# Design review: a minibinder against a Ktedonobacter acetyltransferase

The target is a GCN5-related N-acetyltransferase from Ktedonobacter.

Target sequence: MSQRLKRWMMRLALTEQQEASTWNARPISQHDVPLLGELLYEAYRNTIDDEGETSDEALKEMEGTFAGKYGLVLTTCSFLIEEKERILAASVLTDWTNDQTGKKQPLLSFLMTHSDAKGKGIATFLLKKSINALLAQGEKELVLFVTVGNDAAQHIYQKLGFQIEEEFETDRIKLV

Starting binder: MEQIVNMRVKLNGRSYDVPALVYQEGDRVRIIAMALSEEDLATLSEEEREEIYEEAVRTFLRALIFSSRRQ

Modelled complex:
Amino acid sequence: MSQRLKRWMMRLALTEQQEASTWNARPISQHDVPLLGELLYEAYRNTIDDEGETSDEALKEMEGTFAGKYGLVLTTCSFLIEEKERILAASVLTDWTNDQTGKKQPLLSFLMTHSDAKGKGIATFLLKKSINALLAQGEKELVLFVTVGNDAAQHIYQKLGFQIEEEFETDRIKLV
Amino acid sequence: MEQIVNMRVKLNGRSYDVPALVYQEGDRVRIIAMALSEEDLATLSEEEREEIYEEAVRTFLRALIFSSRRQ
């Protein structure tokens, strides 16, 4: 079933963030791909973005991401929180080449929170940590894409000062 | 795998539906064909059609990025 969705590309001019000390986050690495794939599968279940992806399809998406599908993964600016041999939340940033300008810029490719941990500010914490890491690397901007109607994500991004740069509308594209 | 993906494209303040036949083979994803309705074809110049198709390709590329990243 094809469903047409409206989406925003949003952009943030980076400023230093005050980081909470509530969670222990560490940088991601390529060795985390299996557990990041599991998190990707879990994070979108029962959400507006749930397309019925299998766990194997989610793993393949994360493998593709780390292989450079969306640009180089910025491991020094991407973080995860572990709990009991699983990843509870993660921010995955890539050095994306903007298809309209040809310029490389950081993209928040994933901001994922396990359903058990939603509503606790963990996504905001990880995003702020990634913003500060980008600033330390000399980056000035961060870009993301979000589905219009994803109220929780939109709330986070708008509070942090992300501004809508572009709106577009397509059917959902399913990739295998 | 083949699928039909509609892109909604704006040109000069008007919106157009541009359904596209999209094919995935491994890691490669391509638009095989794009269409405009007979009504749209009757009202658009050749130059406007080309601009709409170009914008549809750009919209498709943005949607590929999004289809893999959600929060």

All structures and binding effects here are computed rather than measured, and may be mistaken.

1. Q3E/M7R/R70H gives weaker predicted binding than the starting design, which remains the current lead. The substitutions alter charge in the binder's first strand and its C-terminal tail. Neither design can be placed reliably on the target, so contacts cannot explain the result.

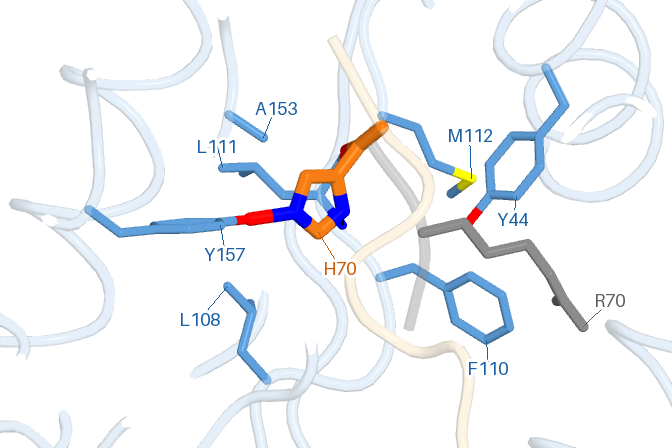
R70H, with the old binder overlaid on the new pose, is shown near target Y44, L108, F110, L111 and Y157, with the old side chain gray, the new one orange and target residues blue. The close-ups each come from a single predicted structure, whose polar contacts are dashed; some don't hold up in repeat predictions, and the text doesn't count them.

2. F60H is disfavored by the calculation. It trades a hydrophobic ring in the binder's second helix for a smaller, more polar one. The binding mode is still uncertain with either residue, so the decline cannot be traced to a particular interaction.

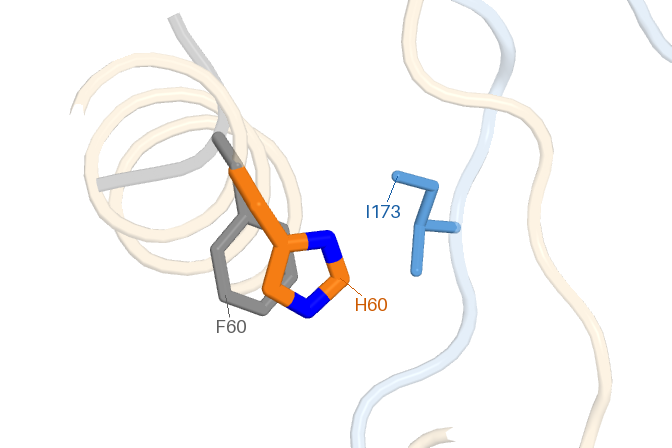
F60H is shown beside target I173.

3. I65Q improves predicted binding and becomes the current lead. The binder now takes a well-defined position, although Q65, in the second helix, only grazes target K69, Y70, W96 and D99. A polar amide may suit this partly charged patch better than isoleucine does, but such light contacts do not fully account for the gain.

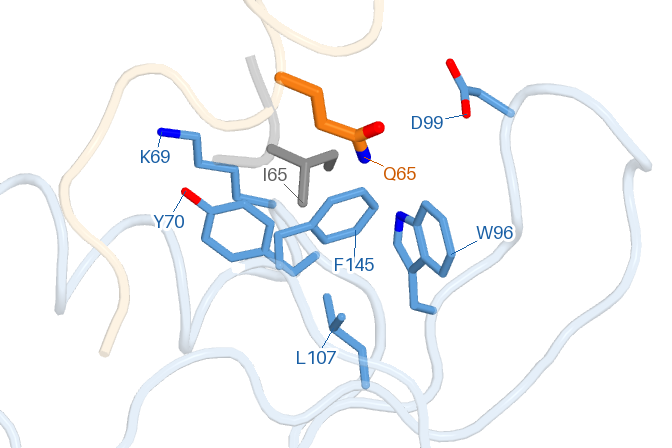
I65Q is shown with target K69, Y70, W96 and D99.

4. T59F/R69A/R70K is a far poorer predicted binder. In the current lead, helix residue T59 brushes target F168, E169 and T170. In the tail, R69 lies against target Y44, D49 and D50 and forms a salt bridge with E53, while binder R70 meets target Y70 and hydrogen-bonds to the S109 backbone. The variant has no reliable placement. Losing both arginines may unmoor the tail, but the bulkier residue at 59 could also contribute.

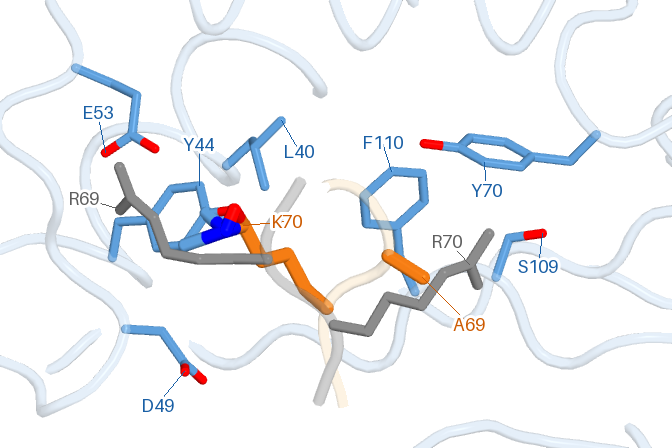
R69A and R70K are shown with target Y44, D49, E53, Y70 and S109.

5. R58Y reduces predicted binding. In the second helix, tyrosine keeps the arginine's contact with target Q100 and adds a hydrogen bond to it, and binder V29 gains contact with target L175. However, binder R62 loses its salt bridge to target D99, which may outweigh those additions.

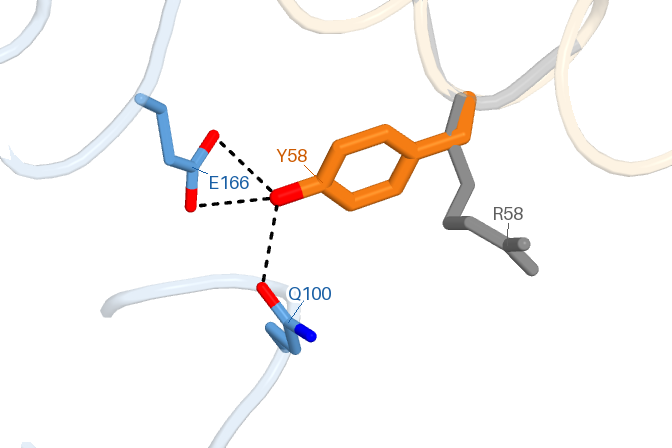
R58Y is shown with target Q100 and E166.

6. M7V/E55R is favored by the calculation, and both substitutions are carried forward. V7 rests against target T170 as methionine did, and helix position 55 makes no lasting target contact before or after. Binder N6 gains packing and a hydrogen bond with target D171, and binder Q65 bonds to the target K69 backbone. Binder R58 loses its packing with target Q100, and binder R62 its hydrogen bond to target N98. Valine's preference for strands may steady the first strand, but its effect cannot be separated from that of E55R.

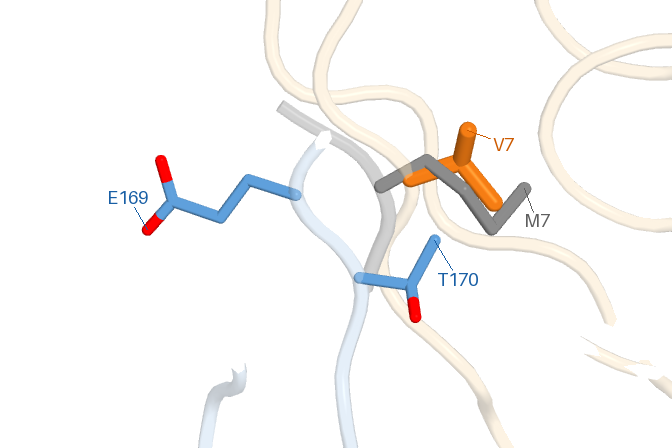
M7V is shown beside target E169 and T170.

7. Q24V leaves predicted binding essentially unchanged and is not kept. Q24, in the binder's second strand, lies against target L175 and hydrogen-bonds to the V176 backbone, whereas valine only skims target I173, K174 and L175. Binder M1 and Q3 pick up target K174, while binder R62 and L64 lose packing with target D99 and L175, respectively. The gains and losses appear to cancel.

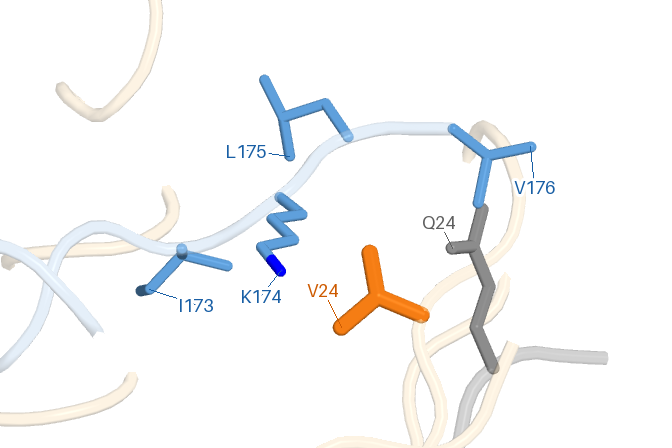
Q24V is shown with target I173, K174, L175 and V176.

8. R58Y, now on the lead carrying M7V/E55R, again gives weaker predicted binding. Arginine lightly touches target D99, and tyrosine finds no stable partner. Along the helix, binder R62, A63 and Q65 gain contacts with target N98, F168 and W96, respectively. R62 also loses packing with target D99, and Q65 loosens from target K69 and Y70, apparently an unfavorable exchange.

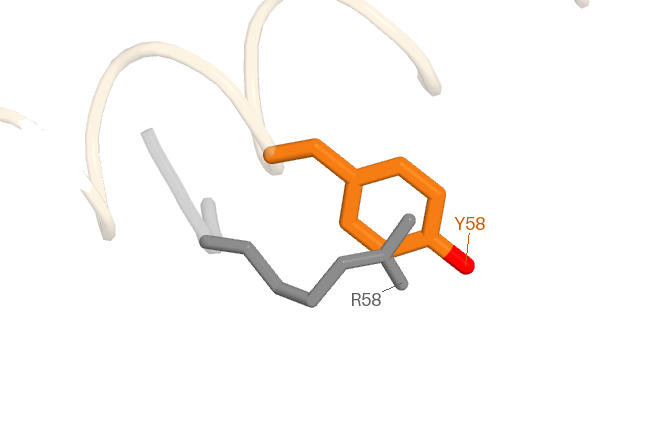
R58Y is shown with no target residue near enough to draw.

9. R58Y/S67Q/R69A is a better predicted binder and becomes the current lead. Y58 now lies against target Q100 and hydrogen-bonds to E166. In the tail, where S67 made only glancing contacts, the longer Q67 reaches target L5 and I173 and bonds to the I173 backbone. A69 stays against target Y70 and S109, giving up the arginine's contact with F110 and bond to S109, while its own backbone bonds to target R7 and Y70. Binder M1, Q3 and Q24 gain packing at the target's C-terminus, though binder R62 and Q65 lose some contacts. Since R58Y alone was disfavored, the gain probably depends on the tail substitutions, but neither is tested alone.

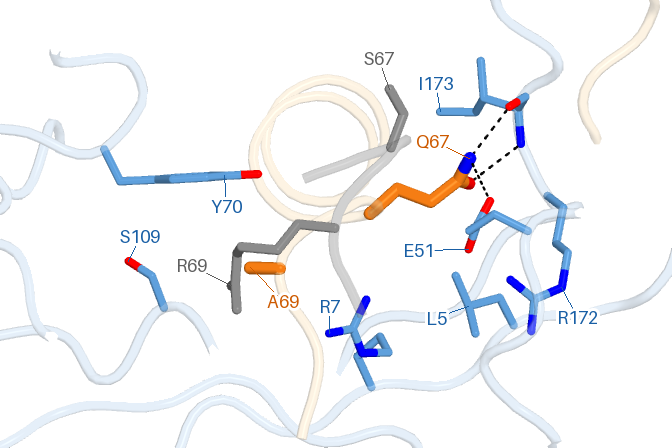
S67Q and R69A are shown with target L5, R7, Y70, S109 and I173.

10. D17E strengthens predicted binding and is retained. Both acids, in the binder's second strand, form a salt bridge with target R4, and the variant adds one between binder R8 and target E169. Glutamate's extra reach may preserve the R4 pairing while letting the first strand settle more favorably.

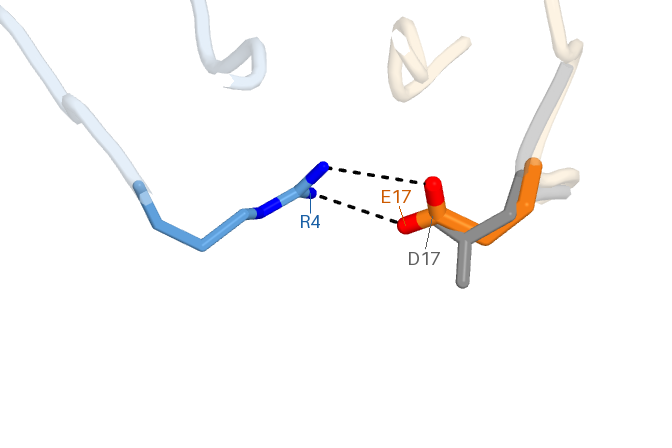
D17E is shown beside target R4.

11. With V7N/Q71V, predicted binding is reduced. N7 hydrogen-bonds to target T170 in place of valine's packing. At the tail's tip, Q71 bonds to the backbones of target L108 and F145 and to N150 and Y157. Valine fits among target L108, L144, V146 and Y157 but bonds only to Y157, through its backbone. Despite new polar contacts elsewhere, binder N6, T59 and A63 lose packing along target residues 168–171. Either the looser packing or the missing amide at 71 could be responsible.

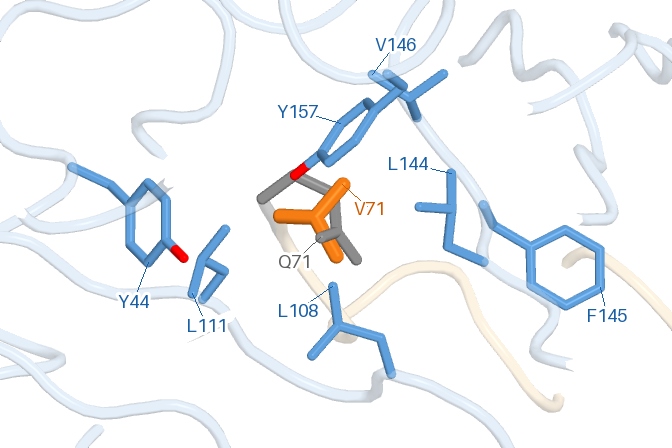
Q71V is shown among target L108, L144, F145, V146 and Y157.

12. Y58F/F66W is strongly disfavored by the calculation. F58 still meets target Q100 but lacks the hydroxyl that bonded to E166. F66, at the end of the second helix, nests among target Y70, W96, L107 and F145. Tryptophan instead lies against target R7, F145 and V146, suggesting that it is too large for the original pocket. New contacts from binder R62 to target Q100 and E166 do not compensate, and the loss cannot be assigned to either substitution alone.

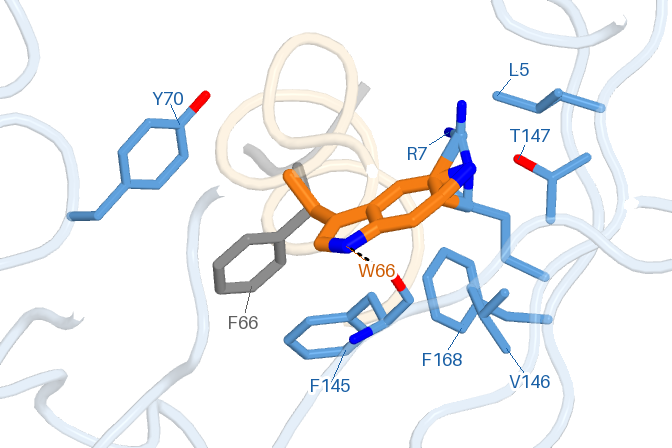
F66W is shown with target R7, Y70, F145 and V146.

13. Q24V/R70K makes a poorer predicted binder. V24 touches target L175 but loses the bond to the V176 backbone. In the current lead, binder R70 occupies the acidic patch of target D49, E51 and E53, and its backbone bonds to target Y44, S109 and L111. Lysine keeps the D49 and E53 interactions but loses E51 and those backbone bonds, and binder R62 loses its salt bridge to target D99. Q24V was neutral on an earlier lead, which points toward R70K as the cause.

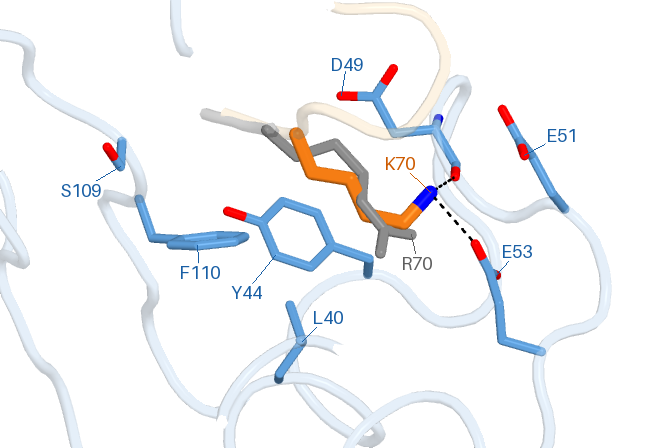
R70K is shown with target Y44, D49, E51, E53 and S109.

14. Predicted binding is much weaker with R70I. Of the arginine's interactions, only the backbone hydrogen bond to target Y44 survives. A short, branched hydrocarbon cannot pair with the acidic patch, and the disruption seems to spread: binder R62, S68 and A69 lose interactions with target D99, E61 and R7, respectively.

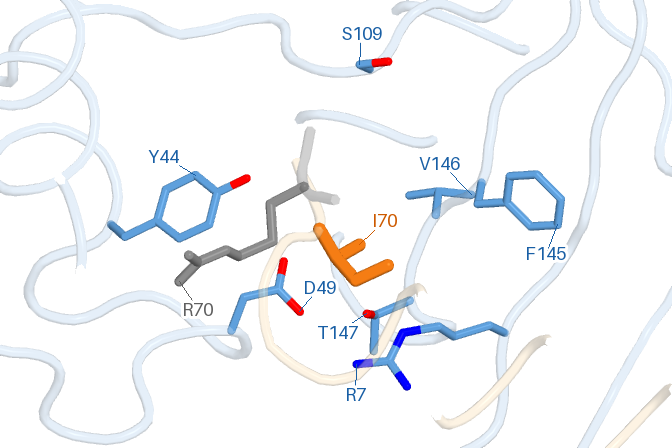
R70I is shown with target R7, Y44, D49, S109 and F145.

15. Q24V/Q67E sharply reduces predicted binding. In the current lead, these glutamines bond to the backbones of target V176 and I173, but the variant has no dependable binding mode. Given the earlier neutrality of Q24V, Q67E is the likelier cause. Glutamate cannot donate the amide's hydrogen bond, and its charge may be unwelcome near target E51.

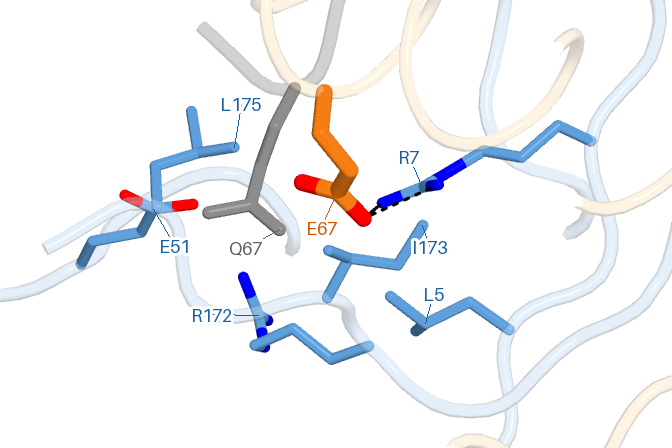
Q67E is shown with target L5, R7, E51 and I173.

16. R70K alone is disfavored by the calculation. Lysine retains the interactions with target Y44 and D49 and the salt bridge to E53, and binder Q71 gains a backbone bond to target Y44. Contact with target E51 disappears, as does the backbone pairing with S109 and L111. Positive charge thus seems insufficient, and arginine's longer, broader side chain may be what holds the tail in register.

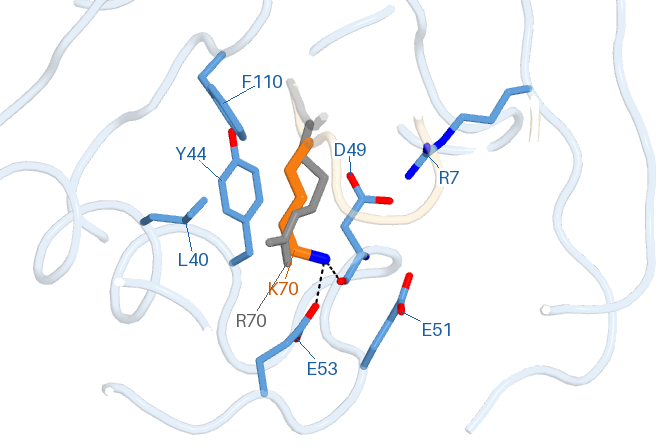
R70K is shown with target Y44, D49, E51, E53 and F110.

The best design overall is variant 10, which carries M7V/D17E/E55R/R58Y/I65Q/S67Q/R69A. It is a far better predicted binder than the starting design, and its interface is modelled with confidence.

Final binder: MEQIVNVRVKLNGRSYEVPALVYQEGDRVRIIAMALSEEDLATLSEEEREEIYERAVYTFLRALQFQSARQ

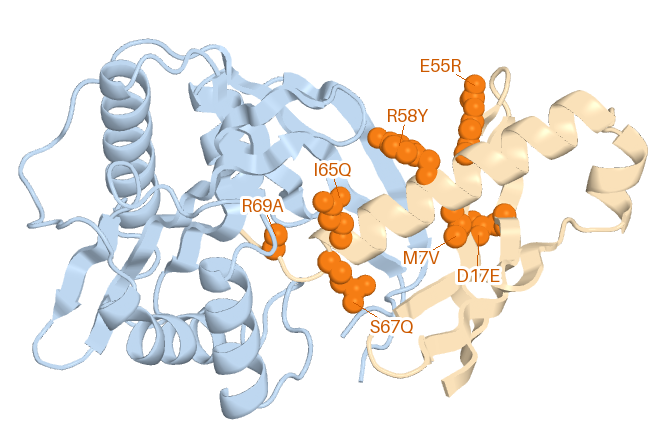
The whole final complex is shown with the target pale blue, the binder pale orange and side chains that differ from the start as orange spheres.

The predictions favor a binder whose tail combines side-chain contacts with backbone hydrogen bonds. The clearest preference is for arginine at binder position 70, facing target Y44, D49, E51 and E53. Combined substitutions also support glutamine at 67 and 71, where amides bond to the target backbone, and accommodate a small alanine at 69 alongside Q67.

On the second helix, the favored arrangement has F66 in the pocket formed by target Y70, W96, L107 and F145, a polar glutamine at binder position 65, and binder R62 paired with target D99. The first strand runs along target residues 169–174, with valine at binder position 7 against target T170. Nearby, glutamate is preferred to aspartate at binder position 17, opposite target R4. Binder position 24 appears more tolerant.

The calculations argue against lysine and especially isoleucine at 70, and against R58Y without the accompanying tail substitutions. With less certainty, because these were tested only in combination, they also discourage an acid at 67, a larger ring at 66 and a hydrophobic replacement at 71.